# Designing a minibinder for an SCP domain-containing protein

The target is an SCP domain-containing protein from Osteoglossocephalai.

Target sequence: MGCALCTSNNSLCLSVADSSFEAEFLQTHNAYRRQHGAPPLTINKNLCRSSQEWAEHLLSIRTLMHSNGEYGENVYYAWSSANKRLTVESWYSEIKDYNFSRPGFSSKTGHFTQVVWKDTNEVGVGLATDGNTTFVVGQYLPAGNISNAGYFERNVLPPQDNGDSTLTTHQVQVERRKR

Starting binder: EEEFEEHLKIIRKIFENTQDENAFVHMLENFLDHVSSEEEKREYKKLLKEIIKKVSKDAKKRVKKLIKKLN

Here is the predicted structure of the unmutated complex.
């Protein structure tokens, strides 16, 4: 009872057709990470395979659910092929709710903190789609979001402008309303 | 449209099965950008009014804000 045309090719073809998606996913992470003083991530192929398997599972059951692995994990539902490009931006947008003066885990900001987690150095991405509905899974090693004392302070740094810090601290977060 | 209604059905199924309420609410907030016509606004608002009755206090605040944005 698999796909009549191709048991894995539709998913694999869409993943292969999305190789520019993987590059863009990594580049977007690394742009945000640079703003937060975190080293760039590199792709881990085992995490990509694991992320792909989970994304296919989420598509099959049409839900958002975490797997139970020893990695960090972000999940995303996209309702169009164009919307999938907003995956990392959507995760990062949780920065609006993160209080850098009181660092710590919150379920409202957990996707953002994983994106910029300084000690994480590898990421994998999986994408599963039926053409209309898409699930994206990112998995991270070492896992972020460690709640032990000091971990959020060291790993979730405030945003910086690497060549320019002319704004005061009140002005750095200032203009979220326009977007 | 038929695609919009299909996405609402998927959103309902995600809500019924989700283990991560905050990821779900975040998805609801992002889906707002896909809602454009007055009919789509009415249908999405109807769904949000069903959801708000069944979520935690923290999520209710966020869903209430979404409902207001559709007015």
């Amino acid at each position: 009872m698999g796909c009549a045309l191709c048991t894995s090719n539709n998913s694999l073809c869409l993943s292969v057709a999305d190789s520019s998606f993987e590059a863009e996913f990594l580049q977007t992470h690394n742009a945000y990470r640079r703003q937060h003083g975190a080293p760039p991530l590199t792709i881990n192929k085992n995490l990509c395979r694991s992320s792909q398997e989970w994304a296919e599972h989420l598509l099959s059951i049409r839900t958002l659910m975490h797997s139970n692995g020893e990695y960090g994990e972000n999940v995303y539902y996209a309702w169009s092929s164009a919307n999938k490009r907003l995956t990392v931006e959507s995760w990062y947008s949780e920065i609006k709710d993160y209080n850098f003066s009181r660092p710590g885990f919150s379920s409202k900001t957990g996707h953002f903190t994983q994106v910029v987690w300084k000690d994480t150095n590898e990421v994998g991405v999986g994408l599963a789609t039926d053409g209309n509905t898409t699930f994206v899974v990112g998995q991270y090693l070492p896992a972020g979001n460690i709640s032990n004392a000091g971990y959020f302070e060291r790993n979730v740094l405030p945003p910086q402008d690497n060549g320019d810090s002319t704004l005061t601290t009140h002005q750095v977060q200032v203009e979220r309303r326009k977007r | 449209e038929e695609e919009f209604e299909e996405h609402l059905k998927i959103i309902r199924k995600i809500f019924e099965n989700t283990q991560d309420e905050n990821a779900f609410v975040h998805m609801l907030e992002n889906f707002l950008d896909h809602v454009s016509s007055e009919e789509e606004k009415r249908e999405y608002k109807k769904l949000l009014k069903e959801i708000i009755k069944k979520v935690s206090k923290d999520a209710k605040k966020r869903v209430k804000k979404l409902i207001k944005k559709l007015n």

All structures and outcomes here are computed rather than measured.

## 1. F31I

What does F31I do to binding?

It greatly strengthens predicted binding and gives the best design so far. In the binder's second helix, Phe31 rests against target Trp79, whereas Ile31 meets target Tyr77. The binder shifts: its Phe4 reaches Trp79 as its Asn30 and His34 leave that ring, and its Asp20 gains a hydrogen bond to target Ser107. The smaller, branched side chain may let the helices settle better over the aromatic pair.

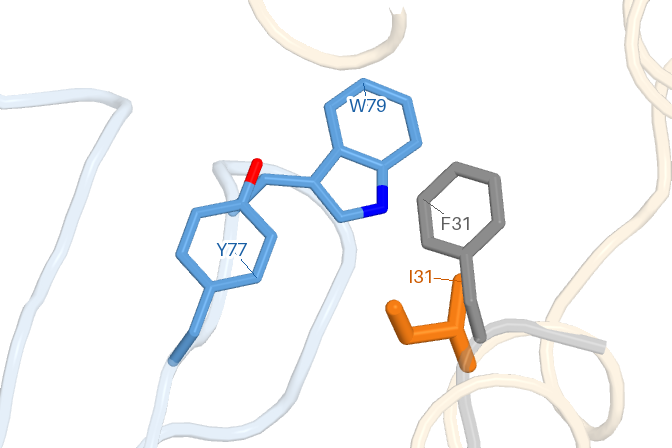
F31I beside target Tyr77 and Trp79, with the old side chain gray, the new one orange and target residues blue. Here and below, any dashes link polar atoms that lie close in one sampled model; a bond that most other predictions lack is treated as absent in the text.

## 2. E6R/H7Q

What does E6R/H7Q do to the binder's affinity?

It sharply lowers predicted affinity. In the first helix, Glu6 forms a salt bridge with target Arg62, while His7 hydrogen-bonds to target Tyr77 and touches Trp79. The edited binder cannot be placed reliably, so its contacts are unknown. Repulsion between binder Arg6 and target Arg62 is plausible, but this design does not separate the edits.

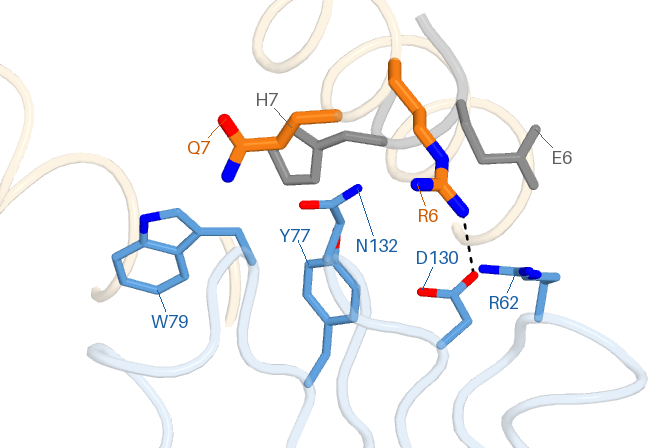
E6R/H7Q with target Arg62, Tyr77, Trp79, Asp130 and Asn132.

## 3. F4V/H7Y

Does F4V/H7Y outperform the best design so far?

No, it is predicted to bind far worse. Before the edits, first-helix Phe4 and His7 both lie against target Trp79; afterward, no dependable bound arrangement emerges. Valine may be too short to reach the ring, or tyrosine too large for the histidine's place beside target Tyr77.

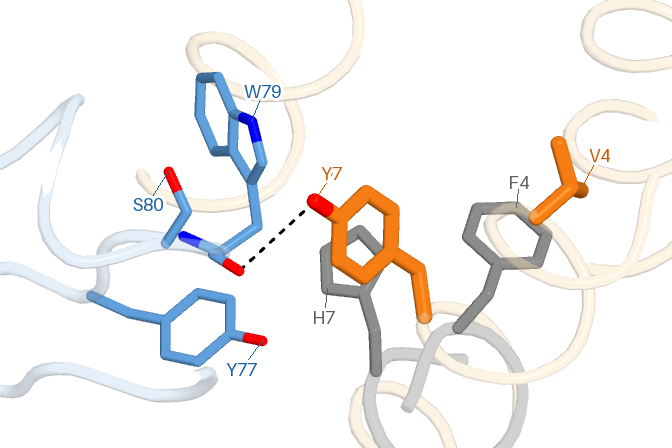
F4V/H7Y near target Tyr77, Trp79 and Ser80.

## 4. I14M/H26F

Is I14M/H26F a gain, a loss or a wash?

It is a large predicted loss. First-helix Met14 keeps isoleucine's contacts with target Thr63, Leu64 and Tyr77 and adds Phe135. In the second helix, Phe26 touches target Ser90 and Glu94 but cannot make histidine's hydrogen bonds to Ser93 and the Ser90 backbone. A nonpolar ring may suit this polar patch poorly, though methionine could also contribute.

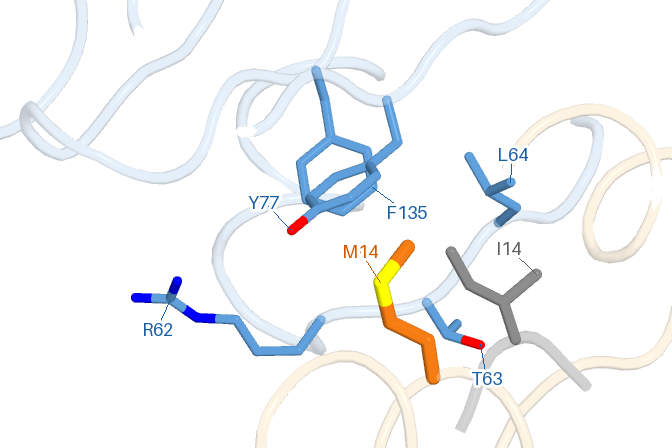
I14M among target Thr63, Leu64, Tyr77 and Phe135.

## 5. E3R/D20M

Is E3R/D20M worth pursuing for binding?

No, it is expected to bind worse. First-helix Arg3 hydrogen-bonds to target Asn132 just as glutamate does. In the binder's loop, Met20 still touches target Ser107 but gives up aspartate's hydrogen bond, and binder Ile31 loses target Tyr77. Either loss could matter.

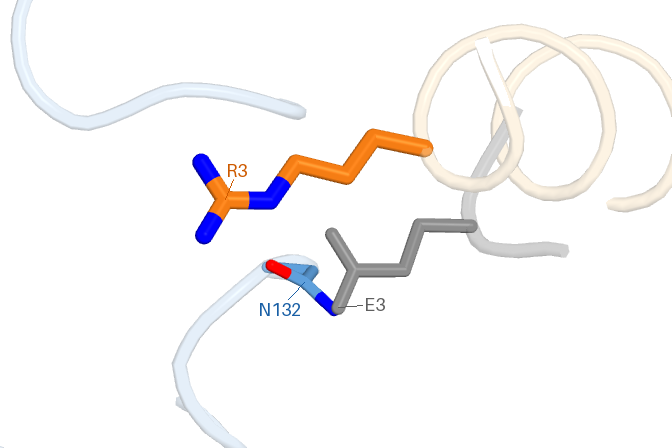
E3R next to target Asn132.

## 6. H7I/I10D/E40I

How does H7I/I10D/E40I affect binding?

It greatly weakens predicted binding, and the binder's placement becomes uncertain. The edits remove the hydrogen bond from binder His7 to target Tyr77 and replace third-helix Glu40, which touches target Trp79. They also put a charge where first-helix Ile10 nestles against target Arg62, Tyr77 and Thr133. Burying aspartate there may be costly, but no edit is isolated.

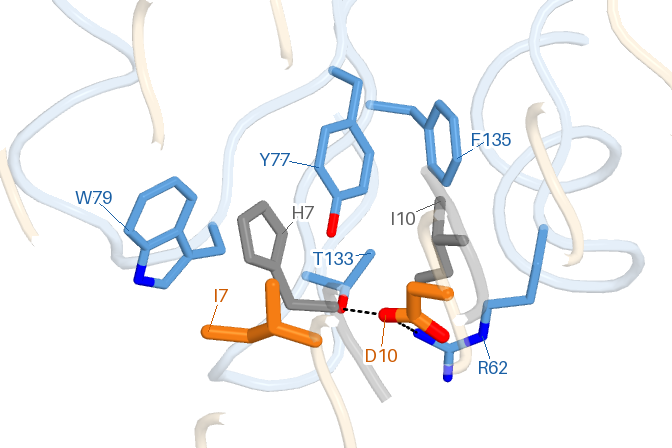
H7I/I10D with target Arg62, Tyr77, Trp79 and Thr133.

## 7. I14S/Q19D/H26R

What does I14S/Q19D/H26R do to affinity?

It raises predicted affinity, and these edits join F31I in the best design so far. Binder Ser14 trades isoleucine's nonpolar contacts for a hydrogen bond to the backbone of target Leu64. Loop residue Asp19 meets target His66, where glutamine has no lasting partner. Binder Arg26 keeps histidine's bond to the target Ser90 backbone, loses the one to Ser93, touches Tyr76 and forms a salt bridge with Glu94.

The binder also shifts, bringing its His7 against target Asn132 and Thr133 while giving up some hydrogen bonds elsewhere. Better polar pairing may explain the gain, which belongs to the edits as a group.

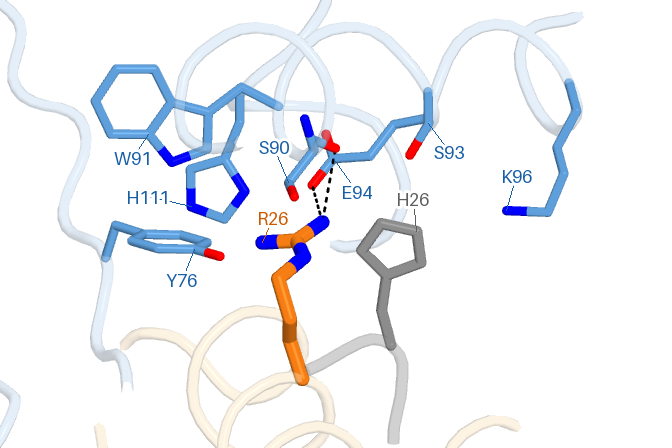
H26R with target Tyr76, Ser90, Ser93 and Glu94.

## 8. D19T/H34N

Is it fair to say that D19T/H34N beats the best design so far?

No, its computed binding is far weaker. Loop residue Asp19 touches target His66 and second-helix His34 touches target Trp79, but neither replacement holds a steady contact. The binder moves, and its His7 loses target Asn132 and Thr133. Removing the histidine ring from Trp79 may unsettle the interface, although this pair alone cannot establish that.

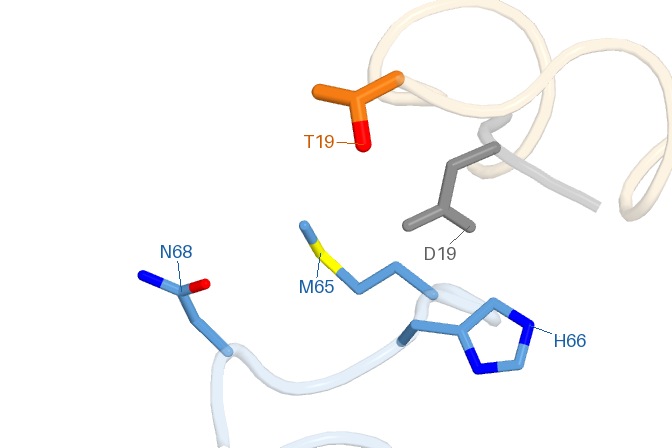
D19T near target Met65, His66 and Asn68.

## 9. S14W/D19I/M27W

Does S14W/D19I/M27W come out as a gain, a loss or a wash?

The prediction is a heavy loss, with no trustworthy bound structure. The edits replace binder Ser14, bonded to the target Leu64 backbone; Asp19, against target His66; and second-helix Met27, against target Leu64 and Tyr77. Two bulky tryptophans may crowd the surface around Leu64.

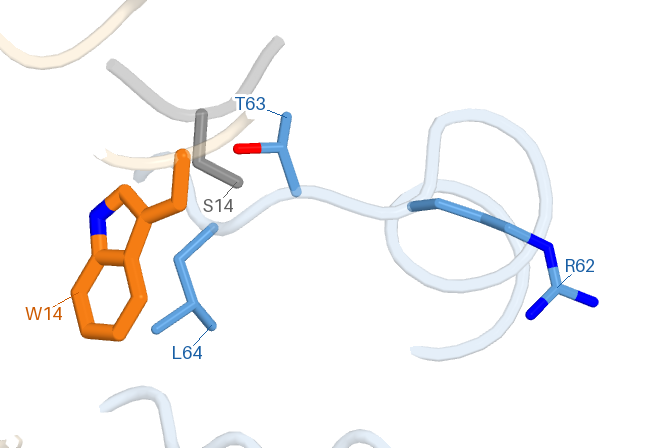
S14W beside target Arg62, Thr63 and Leu64.

## 10. I10D/R26A/I31M

Is I10D/R26A/I31M worth carrying forward?

No, modelled binding is worse. Binder Asp10 gains a salt bridge with target Arg62 but loses isoleucine's contacts with Tyr77 and Thr133. Binder Ala26 only grazes target Ser90 and cannot bridge to Glu94, while binder Met31 keeps target Trp79 but leaves Tyr77. The new charge pair apparently cannot repay the combined losses.

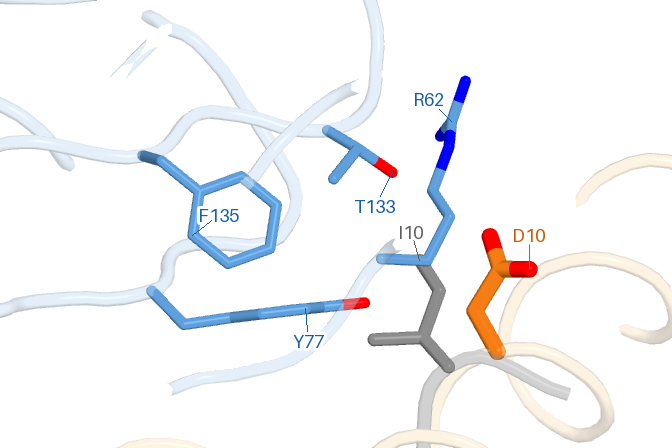
I10D among target Arg62, Tyr77, Thr133 and Phe135.

## 11. E6R

What does E6R alone do to binding?

It weakens predicted binding. Binder Glu6 pairs with target Arg62 and hydrogen-bonds to Asn132, despite lying near the negative Asp130. Arg6 merely brushes Asn132, and binder His7 loses that partner too. The acid's favorable contacts seem to outweigh any repulsion from Asp130.

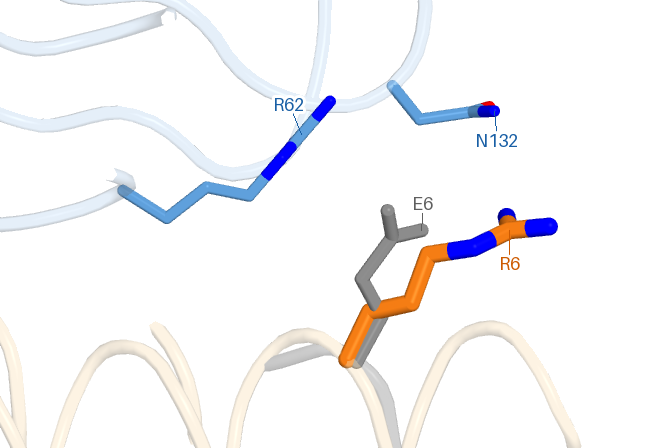
E6R with target Arg62 and Asn132.

## 12. H7Q/H34N

How does H7Q/H34N change affinity for the target?

It lowers predicted affinity. Binder His7 hydrogen-bonds to target Tyr77 and Asn132, whereas Gln7 here only skims Tyr77 and Trp79. Binder Asn34 still touches target Trp79, but binder Phe4 and Ile31 lose it. Looser packing around that ring may explain the decline, without showing which edit causes it.

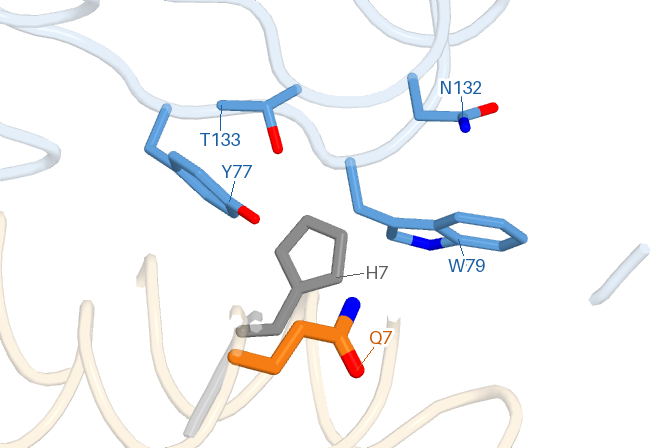
H7Q near target Tyr77, Trp79, Asn132 and Thr133.

## 13. S14I/N22S/N30D

Does S14I/N22S/N30D bind better than the best design so far?

No, it falls far behind in the prediction. Binder Ile14 regains its earlier packing but loses serine's bond to the target Leu64 backbone. In the second helix, Ser22 bonds to the target Ser107 backbone in place of asparagine's partners, Glu94 and Lys108. Binder Asp30 bonds to target Ser90 instead of the Tyr77 backbone. Binder His7 also loses contacts, so the rearranged polar network may seat the helices less well.

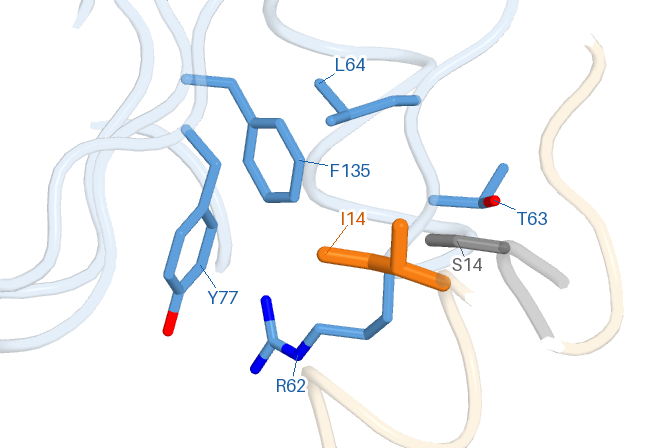
S14I among target Thr63, Leu64 and Tyr77.

## 14. M27L

Gain, loss or wash: which is M27L?

It is a large loss in computed binding. Second-helix Leu27 touches target Leu64 and Tyr77 just as methionine does, so the local contacts do not explain the drop. Elsewhere, binder Phe4 leaves target Trp79, His7 loses its bond to target Asn132, and Arg26 leaves target Tyr76. Flexible, unbranched methionine may permit a fit that leucine disturbs.

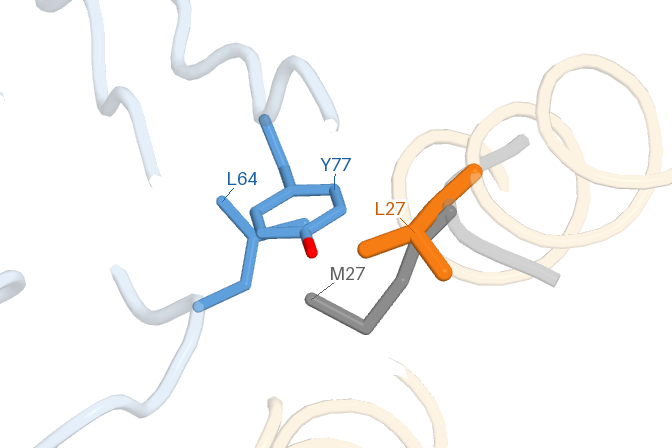
M27L beside target Leu64 and Tyr77.

## 15. H7Q/K13N

Is H7Q/K13N worth pursuing?

Yes, it is predicted to bind better and becomes the best design so far. Binder Gln7 gives up histidine's contacts with target Asn132 but hydrogen-bonds to Tyr77 and Thr133 and stays against Trp79. First-helix Asn13 keeps lysine's bond to the target Ile61 backbone and adds one to the Arg62 backbone. Binder Asn30 moves its backbone partner from target Tyr77 to Trp79, while Arg26 loses target Tyr76 and Ser90.

Gln7 also appears in designs 2 and 12, so its value probably depends on its companions, or Asn13 may supply the gain.

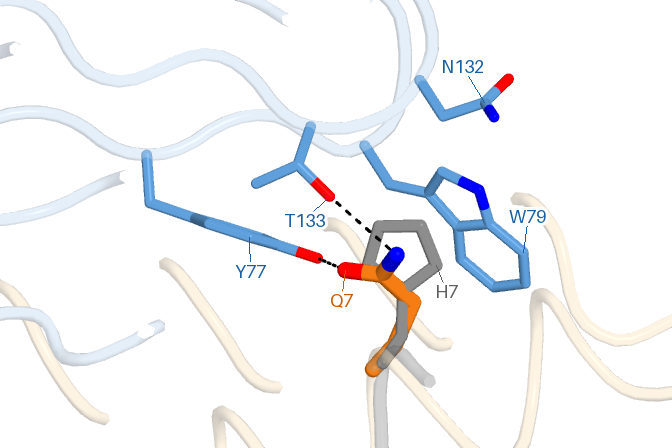
H7Q with target Tyr77, Trp79, Asn132 and Thr133.

## 16. S36E

What does S36E do to binding?

Nothing notable: predicted binding holds steady, and the edit is not kept. Neither serine nor glutamate in this binder loop makes lasting contact with the target, which probably explains the tolerance. Binder Arg26 regains its bond to the target Ser90 backbone without evident benefit.

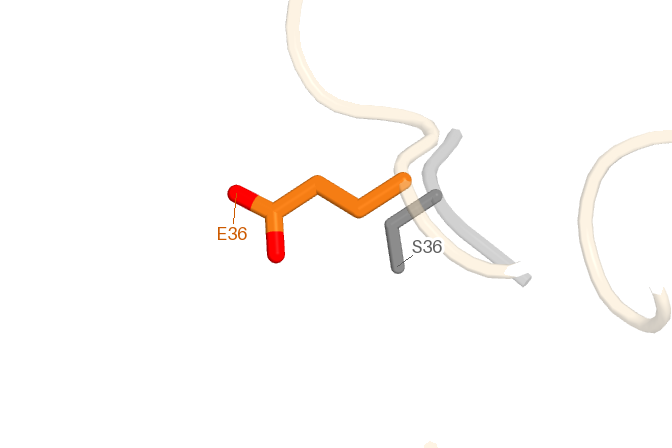
S36E, with no target residue close enough to be drawn.

## 17. E3D/D19T

What does E3D/D19T do to affinity?

Predicted affinity stays about the same, so neither edit is retained. Binder Asp3 exchanges glutamate's packing against target Trp79 and Asn132 for a hydrogen bond to Asn132, and binder Thr19 loses target His66. That loop contact looks dispensable, which suggests H34N matters more in design 8, although the backgrounds differ.

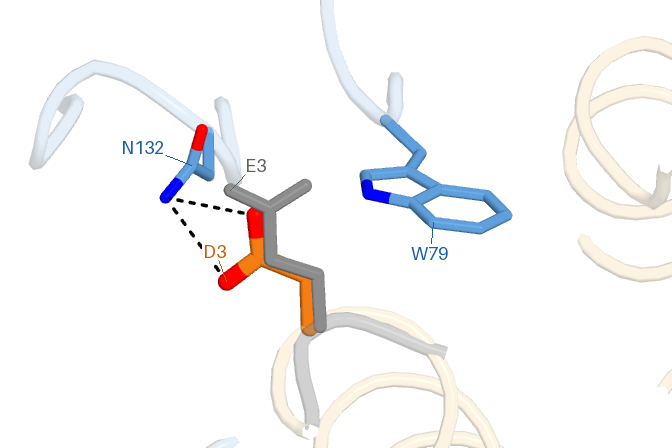
E3D near target Trp79 and Asn132.

## 18. N22S

Does N22S outperform the best design so far?

No, predicted binding is on par, and binder Asn22 stays. Serine keeps the hydrogen bond to target Glu94 but drops asparagine's contacts with Lys108, which appear to add little here. N22S alone therefore seems an unlikely explanation for design 13.

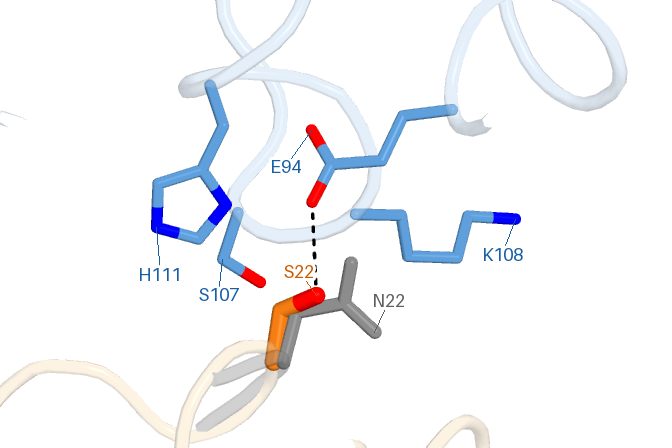
N22S with target Glu94, Ser107, Lys108 and His111.

## What this target wants from a binder

The best overall is design 15, which carries H7Q/K13N/I14S/Q19D/H26R/F31I. It is predicted to bind far better than the starting binder, with a confidently modelled interface.

Final binder: EEEFEEQLKIIRNSFENTDDENAFVRMLENILDHVSSEEEKREYKKLLKEIIKKVSKDAKKRVKKLIKKLN

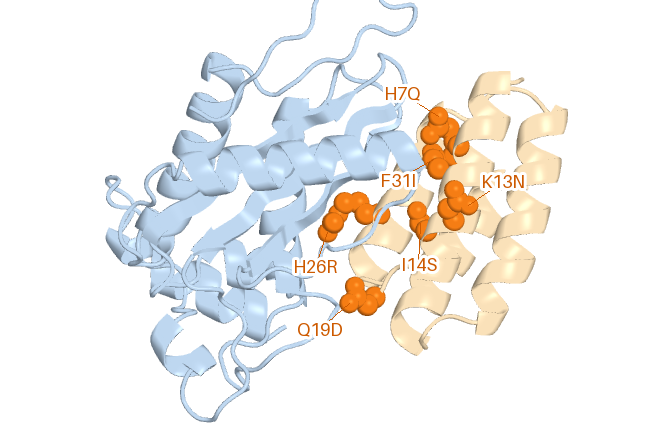
The final complex, with the target pale blue, the binder pale orange and side chains that differ from the start as orange spheres.

The predictions favor close packing around target Tyr77 and Trp79, supplied by binder Phe4, Ile10, Met27, Ile31 and His34. Single edits give the clearest evidence: isoleucine is strongly preferred to phenylalanine at position 31, and methionine to leucine at 27. Position 7 accommodates histidine or, in a suitable background, glutamine, each hydrogen-bonding to Tyr77.

Around this core, they favor complementary charges, with binder Glu6 facing target Arg62 and binder Arg26 facing target Glu94. Small polar side chains at binder positions 13 and 14 bond to the backbone of the target's Ile61–Leu64 loop, although support for positions 13, 14 and 26 comes only from combined edits. Binder positions 3, 19, 22 and 36 tolerate the polar swaps in designs 16 to 18.

The predictions argue against arginine at binder position 6. Less directly, they also discourage aspartate at 10, tryptophan at 14 and 27, nonpolar residues at 26 and asparagine at 34.